User: The target is a DUF1488 domain-containing protein from Stenotrophomonas: MSEEWIIQIQGYIRRGDARIAAEVCVSTPESVAGETEYRCRVRLSPFWGREVEIAGMDSQQAEKLATDFAKSIIGDELLEDEAGQRIQW

The starting binder is a nanobody, numbered sequentially along its chain: QVQLVESGGGLVQAGGSLRLSCAASGSISRIFQMGWYRQAPGKQRELVAVIIGSGTTHYADSVEGRSTISSDNAKNTVYLQLSSLKPEDTAVYYCNAFLLTREDENLARMYWGQGTQVTVSS

Where does it sit?

Expert: Against a target helix carrying Leu65 and Phe69, and a strand running from Val52 to Ala55, whose backbone hydrogen-bonds to the binder's CDR3. The structures and binding changes here are all computed, with no measurement to confirm them.

User: The first round mutates the binder with R30S/Q33R/N106S/M110D. In CDR1, Arg30 grazes target Trp48 and Ile73, and Gln33 grazes Leu65 and Asp68. In CDR3, Asn106 pairs backbones with target Glu53, and Met110 rests on Gln61 and Leu65. Is binding tightened or loosened?

Expert: Greatly loosened, the prediction suggests, with no reliable pose. A charge beside greasy target Leu65 may be costly, but any of the four could contribute.

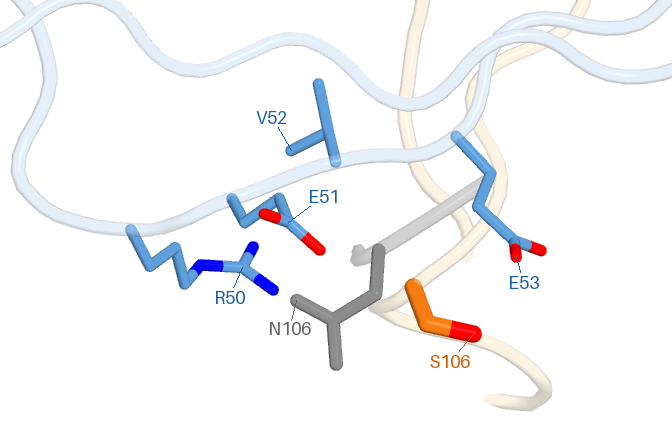
N106S near target Glu51, Val52 and Glu53, with old side chains gray, new ones orange and target residues blue. These views use one predicted model apiece and draw its polar contacts as dashes; the text goes by what most predictions agree on, which may be fewer bonds.

User: Does F32I/I52P/N106T/M110P enhance affinity over the start? Phe32 lies against target Phe69, and Ile52 in CDR2 has no lasting contact.

Expert: Yes, predicted affinity is enhanced, making this the best design so far. The pose shifts: Ile32 meets target Trp48 and Phe69, Pro52 meets Ser72, Pro110 meets Ala55 and Leu65, and Thr106 keeps the backbone bond. Binder Tyr37 and Gln44 gain hydrogen bonds to target Asp68 and Gln60, while binder Phe98 leaves Phe69 and Leu100 leaves Trp48. The binder may seat better overall, though no single mutation can be credited.

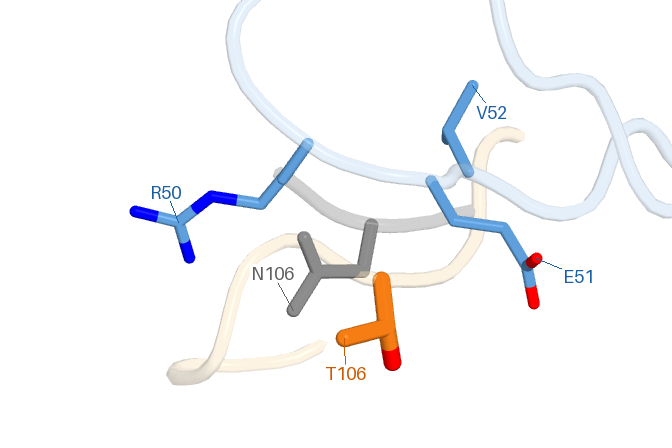
N106T near target Arg50, Glu51 and Val52.

User: Binder Gln33 now lies on target Phe69, and Leu107 on Arg39 and Glu53. What does Q33Y/L107P do to affinity?

Expert: It lowers predicted affinity sharply, leaving no dependable pose. Proline might distort the CDR3 stretch that pairs with the target strand, or tyrosine might crowd the helix.

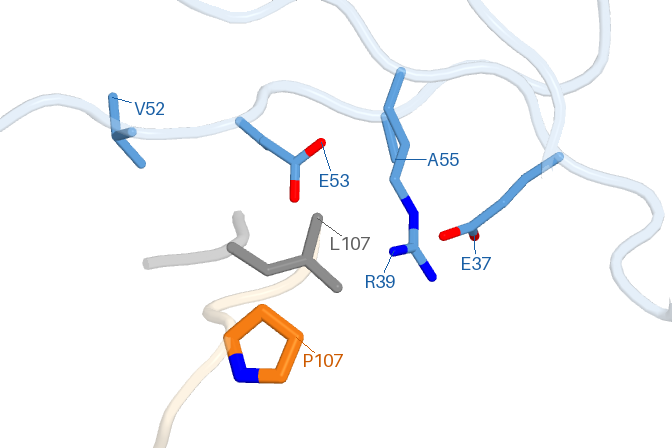
L107P near target Arg39 and Glu53, overlaid on the earlier design's pose.

User: How does P52K/F98S/L107I/P110I fare? Pro52 touches target Ser72, Phe98 covers Ile54 and Leu65, Leu107 meets Arg39 and Glu53, and Pro110 meets Ala55 and Leu65.

Expert: Far worse in the model, which finds no convincing placement. Serine at 98 plausibly leaves a hydrophobic patch uncovered, among other possible causes.

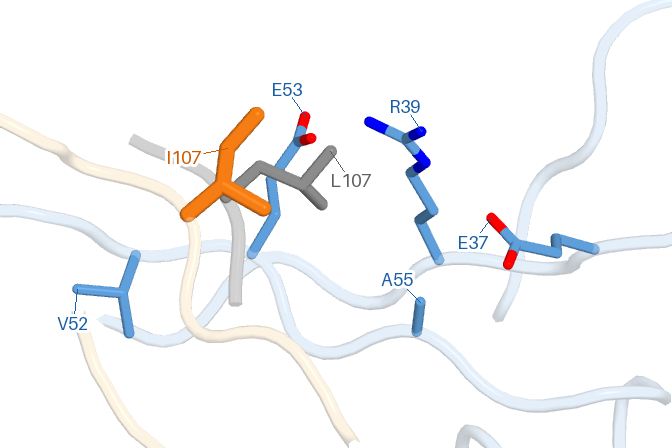
L107I near target Arg39 and Glu53.

User: Tell me whether Q33Y/H58Q/E105W/R109E affects binding. Gln33 contacts target Phe69, His58 contacts Lys71 and Ser72, and Glu105 brushes Arg50 and Val52. Arg109 forms a salt bridge with target Glu37, though close to Arg39.

Expert: It seems to: predicted binding weakens greatly, and the pose is uncertain. Glutamate at 109 would repel target Glu37, and Tyr33 is again a suspect.

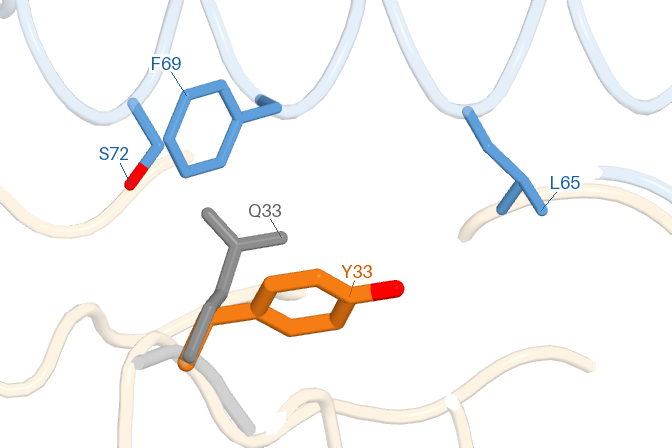
Q33Y near target Phe69 and Ser72, overlaid on the earlier design's pose.

User: With R102K/E105T/L107M, is binding tightened or loosened? Arg102 bridges to target Glu53 near Arg39, Glu105 skims Arg50 and Val52, and Leu107 rests on Arg39 and Glu53.

Expert: Much loosened, by the look of the prediction, with no settled pose. Lysine keeps the charge and methionine stays hydrophobic, so exact shape may matter here.

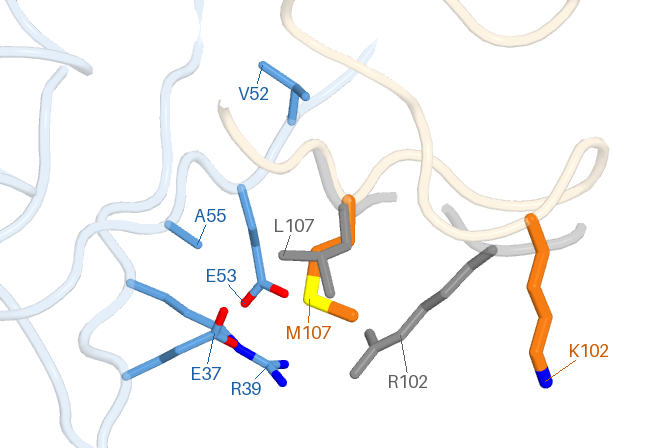
L107M and R102K near target Glu37, Arg39 and Glu53.

User: Does I32L/E105I enhance affinity over the best design so far? Ile32 sits against target Trp48 and Phe69, while Glu105 only skims the target.

Expert: No, predicted affinity is diminished. Leu32 touches the same aromatics and Ile105 grazes target Arg50, but binder Gln44 and Thr56 lose hydrogen bonds to target Gln60 and Ser72. Perhaps a small change in shape nudges the whole binder.

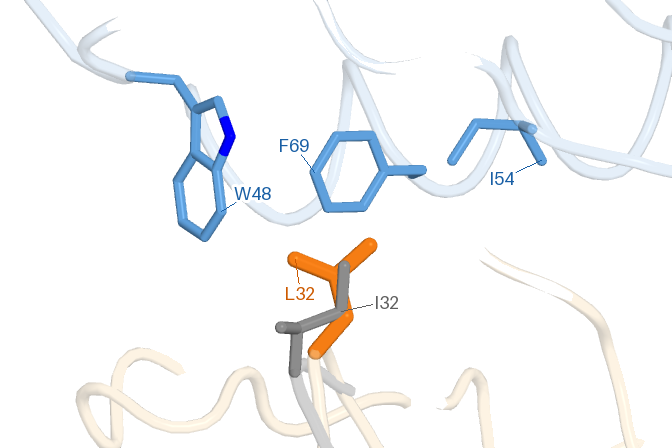
I32L near target Trp48, Ile54 and Phe69.

User: What does I32F/L107Y/R109N do to affinity? These positions touch the target's aromatic pair, its Arg39 and Glu53, and its Glu37, respectively.

Expert: It lowers it steeply in the prediction, and no trustworthy pose emerges. Asparagine cannot keep the salt bridge, and tyrosine may be too bulky at 107.

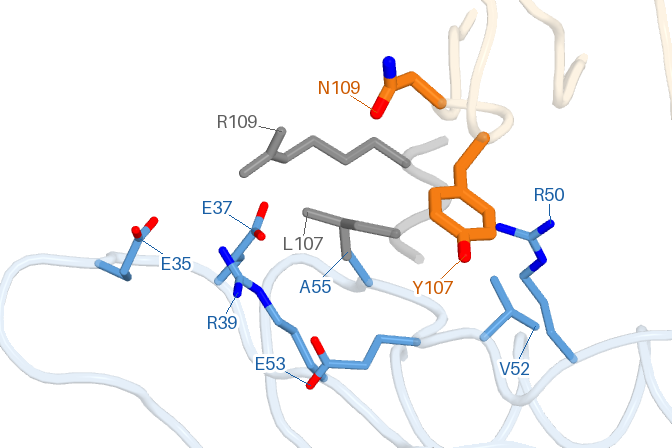
L107Y and R109N near target Glu37, Arg39 and Glu53, overlaid on the earlier design's pose.

User: How does Q33G/P52L/P110M fare? Gln33 meets target Phe69, Pro52 meets Ser72, and Pro110 meets Ala55 and Leu65.

Expert: Much worse, as modelled, with its placement unresolved. Adding glycine while removing two prolines could make the loops too flexible.

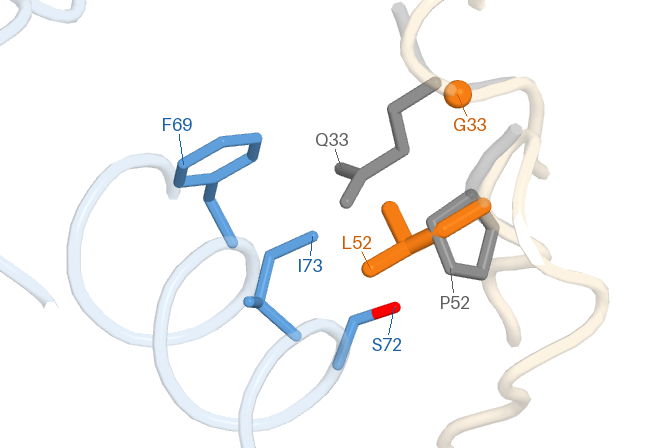
P52L and Q33G near target Phe69, Ser72 and Ile73, overlaid on the earlier design's pose.

User: Does P52G/F98H affect binding? Pro52 leans on target Ser72, and Phe98 on Ile54 and Leu65.

Expert: It seems to: predicted binding improves, so both mutations are kept. Gly52 just brushes target Ser72 and Ile73, and His98 retains Leu65. Binder His58 leaves target Ser72, while binder Thr56 now hydrogen-bonds to that serine's backbone. Glycine may let CDR2 settle better, though the contacts don't clearly explain the gain.

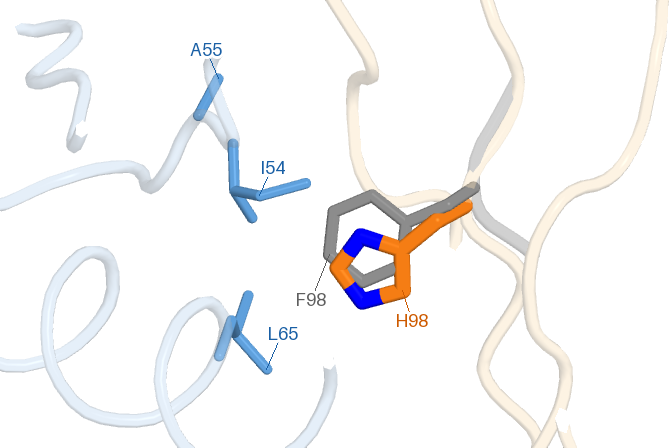
F98H near target Ile54, Ala55 and Leu65.

User: From there, does I32F/G52M/H98R/P110F tighten or loosen binding? Ile32 touches target Trp48 and Phe69, Gly52 skims the helix, and His98 and Pro110 share Leu65.

Expert: It loosens it considerably in the model, and the pose is different. Phe32 adds target Val52, Met52 moves onto Leu65, and Arg98 bridges to Glu37 and bonds to Glu53's backbone, though near Arg39. Phe110 has no lasting contact. The added bulk probably disrupts the earlier fit.

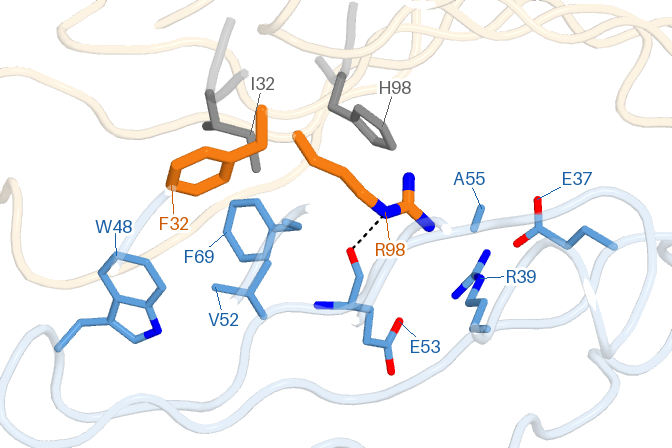
I32F and H98R near target Glu37, Trp48, Glu53 and Phe69.

User: Does I32F/G52I/H98L/E105P enhance affinity? The first three start from those same contacts, and Glu105 grazes target Val52.

Expert: No, computed affinity is greatly diminished. Phe32 and Ile52 both press on target Trp48 and Phe69, Leu98 trades Leu65 for Ile54, and Pro105 makes no steady contact. Binder Gln33 loses target Phe69 and Ser72, and binder Gln44 loses Gln60. Crowding around the aromatics may displace the binder.

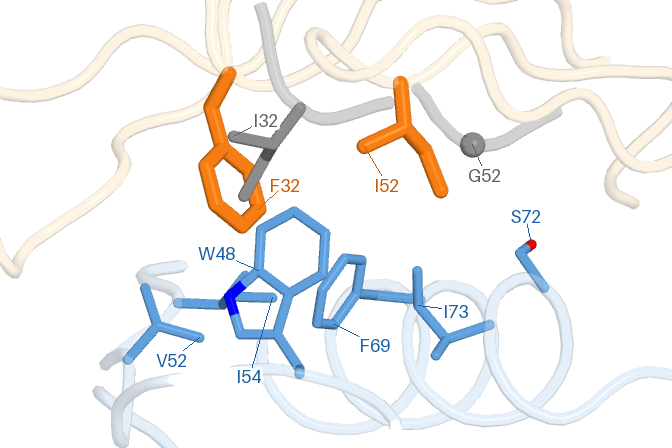
I32F and G52I near target Trp48, Phe69 and Ile73.

User: What does I32N/P110Y do to affinity? Ile32 covers target Trp48 and Phe69, and Pro110 touches Ala55 and Leu65.

Expert: The predicted affinity falls a long way, with no credible pose. Polar asparagine probably suits the aromatic patch poorly, and tyrosine may not fit proline's space.

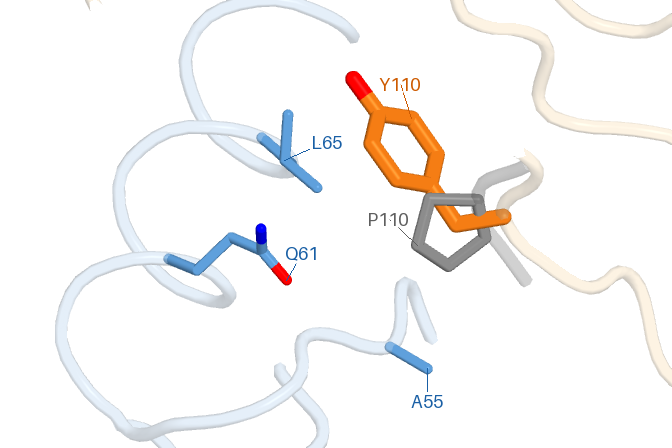
P110Y near target Ala55, Gln61 and Leu65, overlaid on the earlier design's pose.

User: How does Q33S/H98M/E105P fare? Gln33 touches target Phe69 and hydrogen-bonds to Ser72, His98 rests on Leu65, and Glu105 grazes Val52.

Expert: Better, by prediction, and it becomes the best design so far. Ser33 keeps target Phe69, Met98 spans Ile54 and Leu65, and Pro105's backbone bonds to Arg50. Binder Val50 gains target Asp68. However, binder Pro110 leaves Ala55, Arg102 moves away from Arg39 and its Glu53 salt bridge, and Asp104 approaches like-charged Glu53. Flexible methionine may fill the hydrophobic patch well, but its contribution isn't isolated.

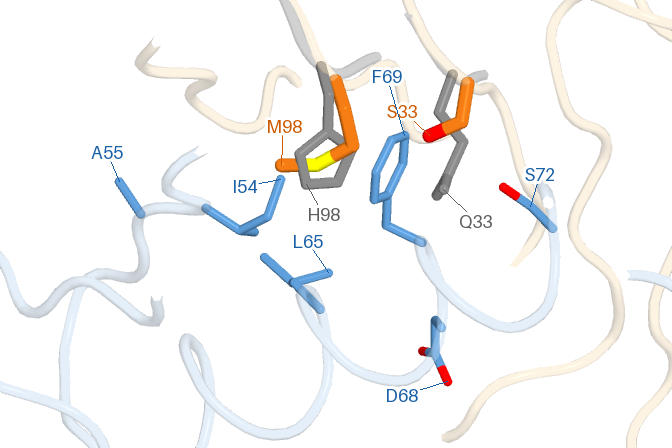
Q33S and H98M near target Ile54, Leu65 and Phe69.

User: Tell me whether I51V/T57L/H58D affects binding. In CDR2, Ile51 brushes target Ser72, Thr57 brushes Lys71, Ser72 and Gly75, and His58 lies on Lys71.

Expert: It appears to: modelled binding weakens greatly. Val51 and Leu57 still graze target Ser72, Asp58 stays on Lys71, and binder Val50 loses Asp68. These small changes don't explain so large a drop.

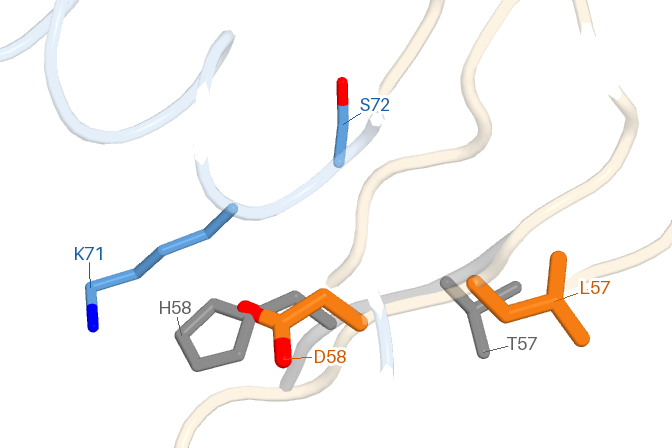
H58D and T57L near target Lys71 and Ser72.

User: With S33I/G52H/L100D, is binding tightened or loosened? Ser33 touches target Phe69, Gly52 skims Ser72 and Ile73, and Leu100 grazes Val52.

Expert: Strongly loosened, the prediction suggests, with no reliable pose. Larger residues at 33 and 52 may crowd the helix, and Asp100 brings charge near a hydrophobic surface.

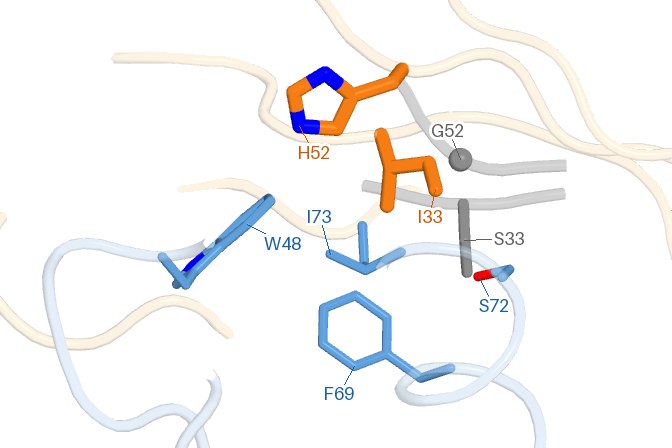
S33I and G52H near target Trp48, Phe69 and Ser72.

User: Which design is best overall?

Expert: The one carrying F32I/Q33S/I52G/F98M/E105P/N106T/M110P, predicted to bind far better than the start, with a confidently modelled interface: QVQLVESGGGLVQAGGSLRLSCAASGSISRIISMGWYRQAPGKQRELVAVIGGSGTTHYADSVEGRSTISSDNAKNTVYLQLSSLKPEDTAVYYCNAMLLTREDPTLARPYWGQGTQVTVSS

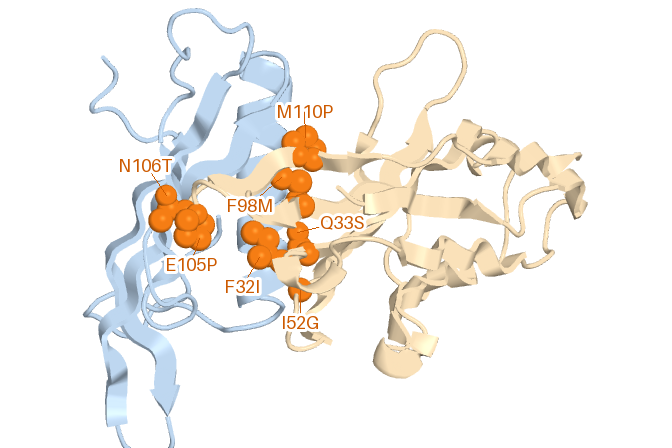
The final complex, with the target pale blue, the binder pale orange and the changed side chains as orange spheres.

User: What does this target want from a binder?

Expert: The predictions favor moderately sized hydrophobic side chains on its nonpolar patches: Ile32 against target Trp48 and Phe69, Met98 across Ile54 and Leu65, and Pro110 and Trp112 on Leu65. Along the target helix, they favor small residues at binder positions 33 and 52, with Tyr37 and Thr56 hydrogen-bonding to Asp68 and Ser72, and His58 against Lys71.

They also favor a CDR3 whose backbone, at 105, 106 and 108, bonds to target Arg50, Glu53 and Ala55, with Leu107 over Arg39 and Glu53 and a positive residue at 109 facing Glu37. They argue against bulk at 33 and 52, aromatics or aspartate at 110, a polar residue at 32, and replacing Leu107 or Arg109. Since mutations always came in groups, each preference is an inference.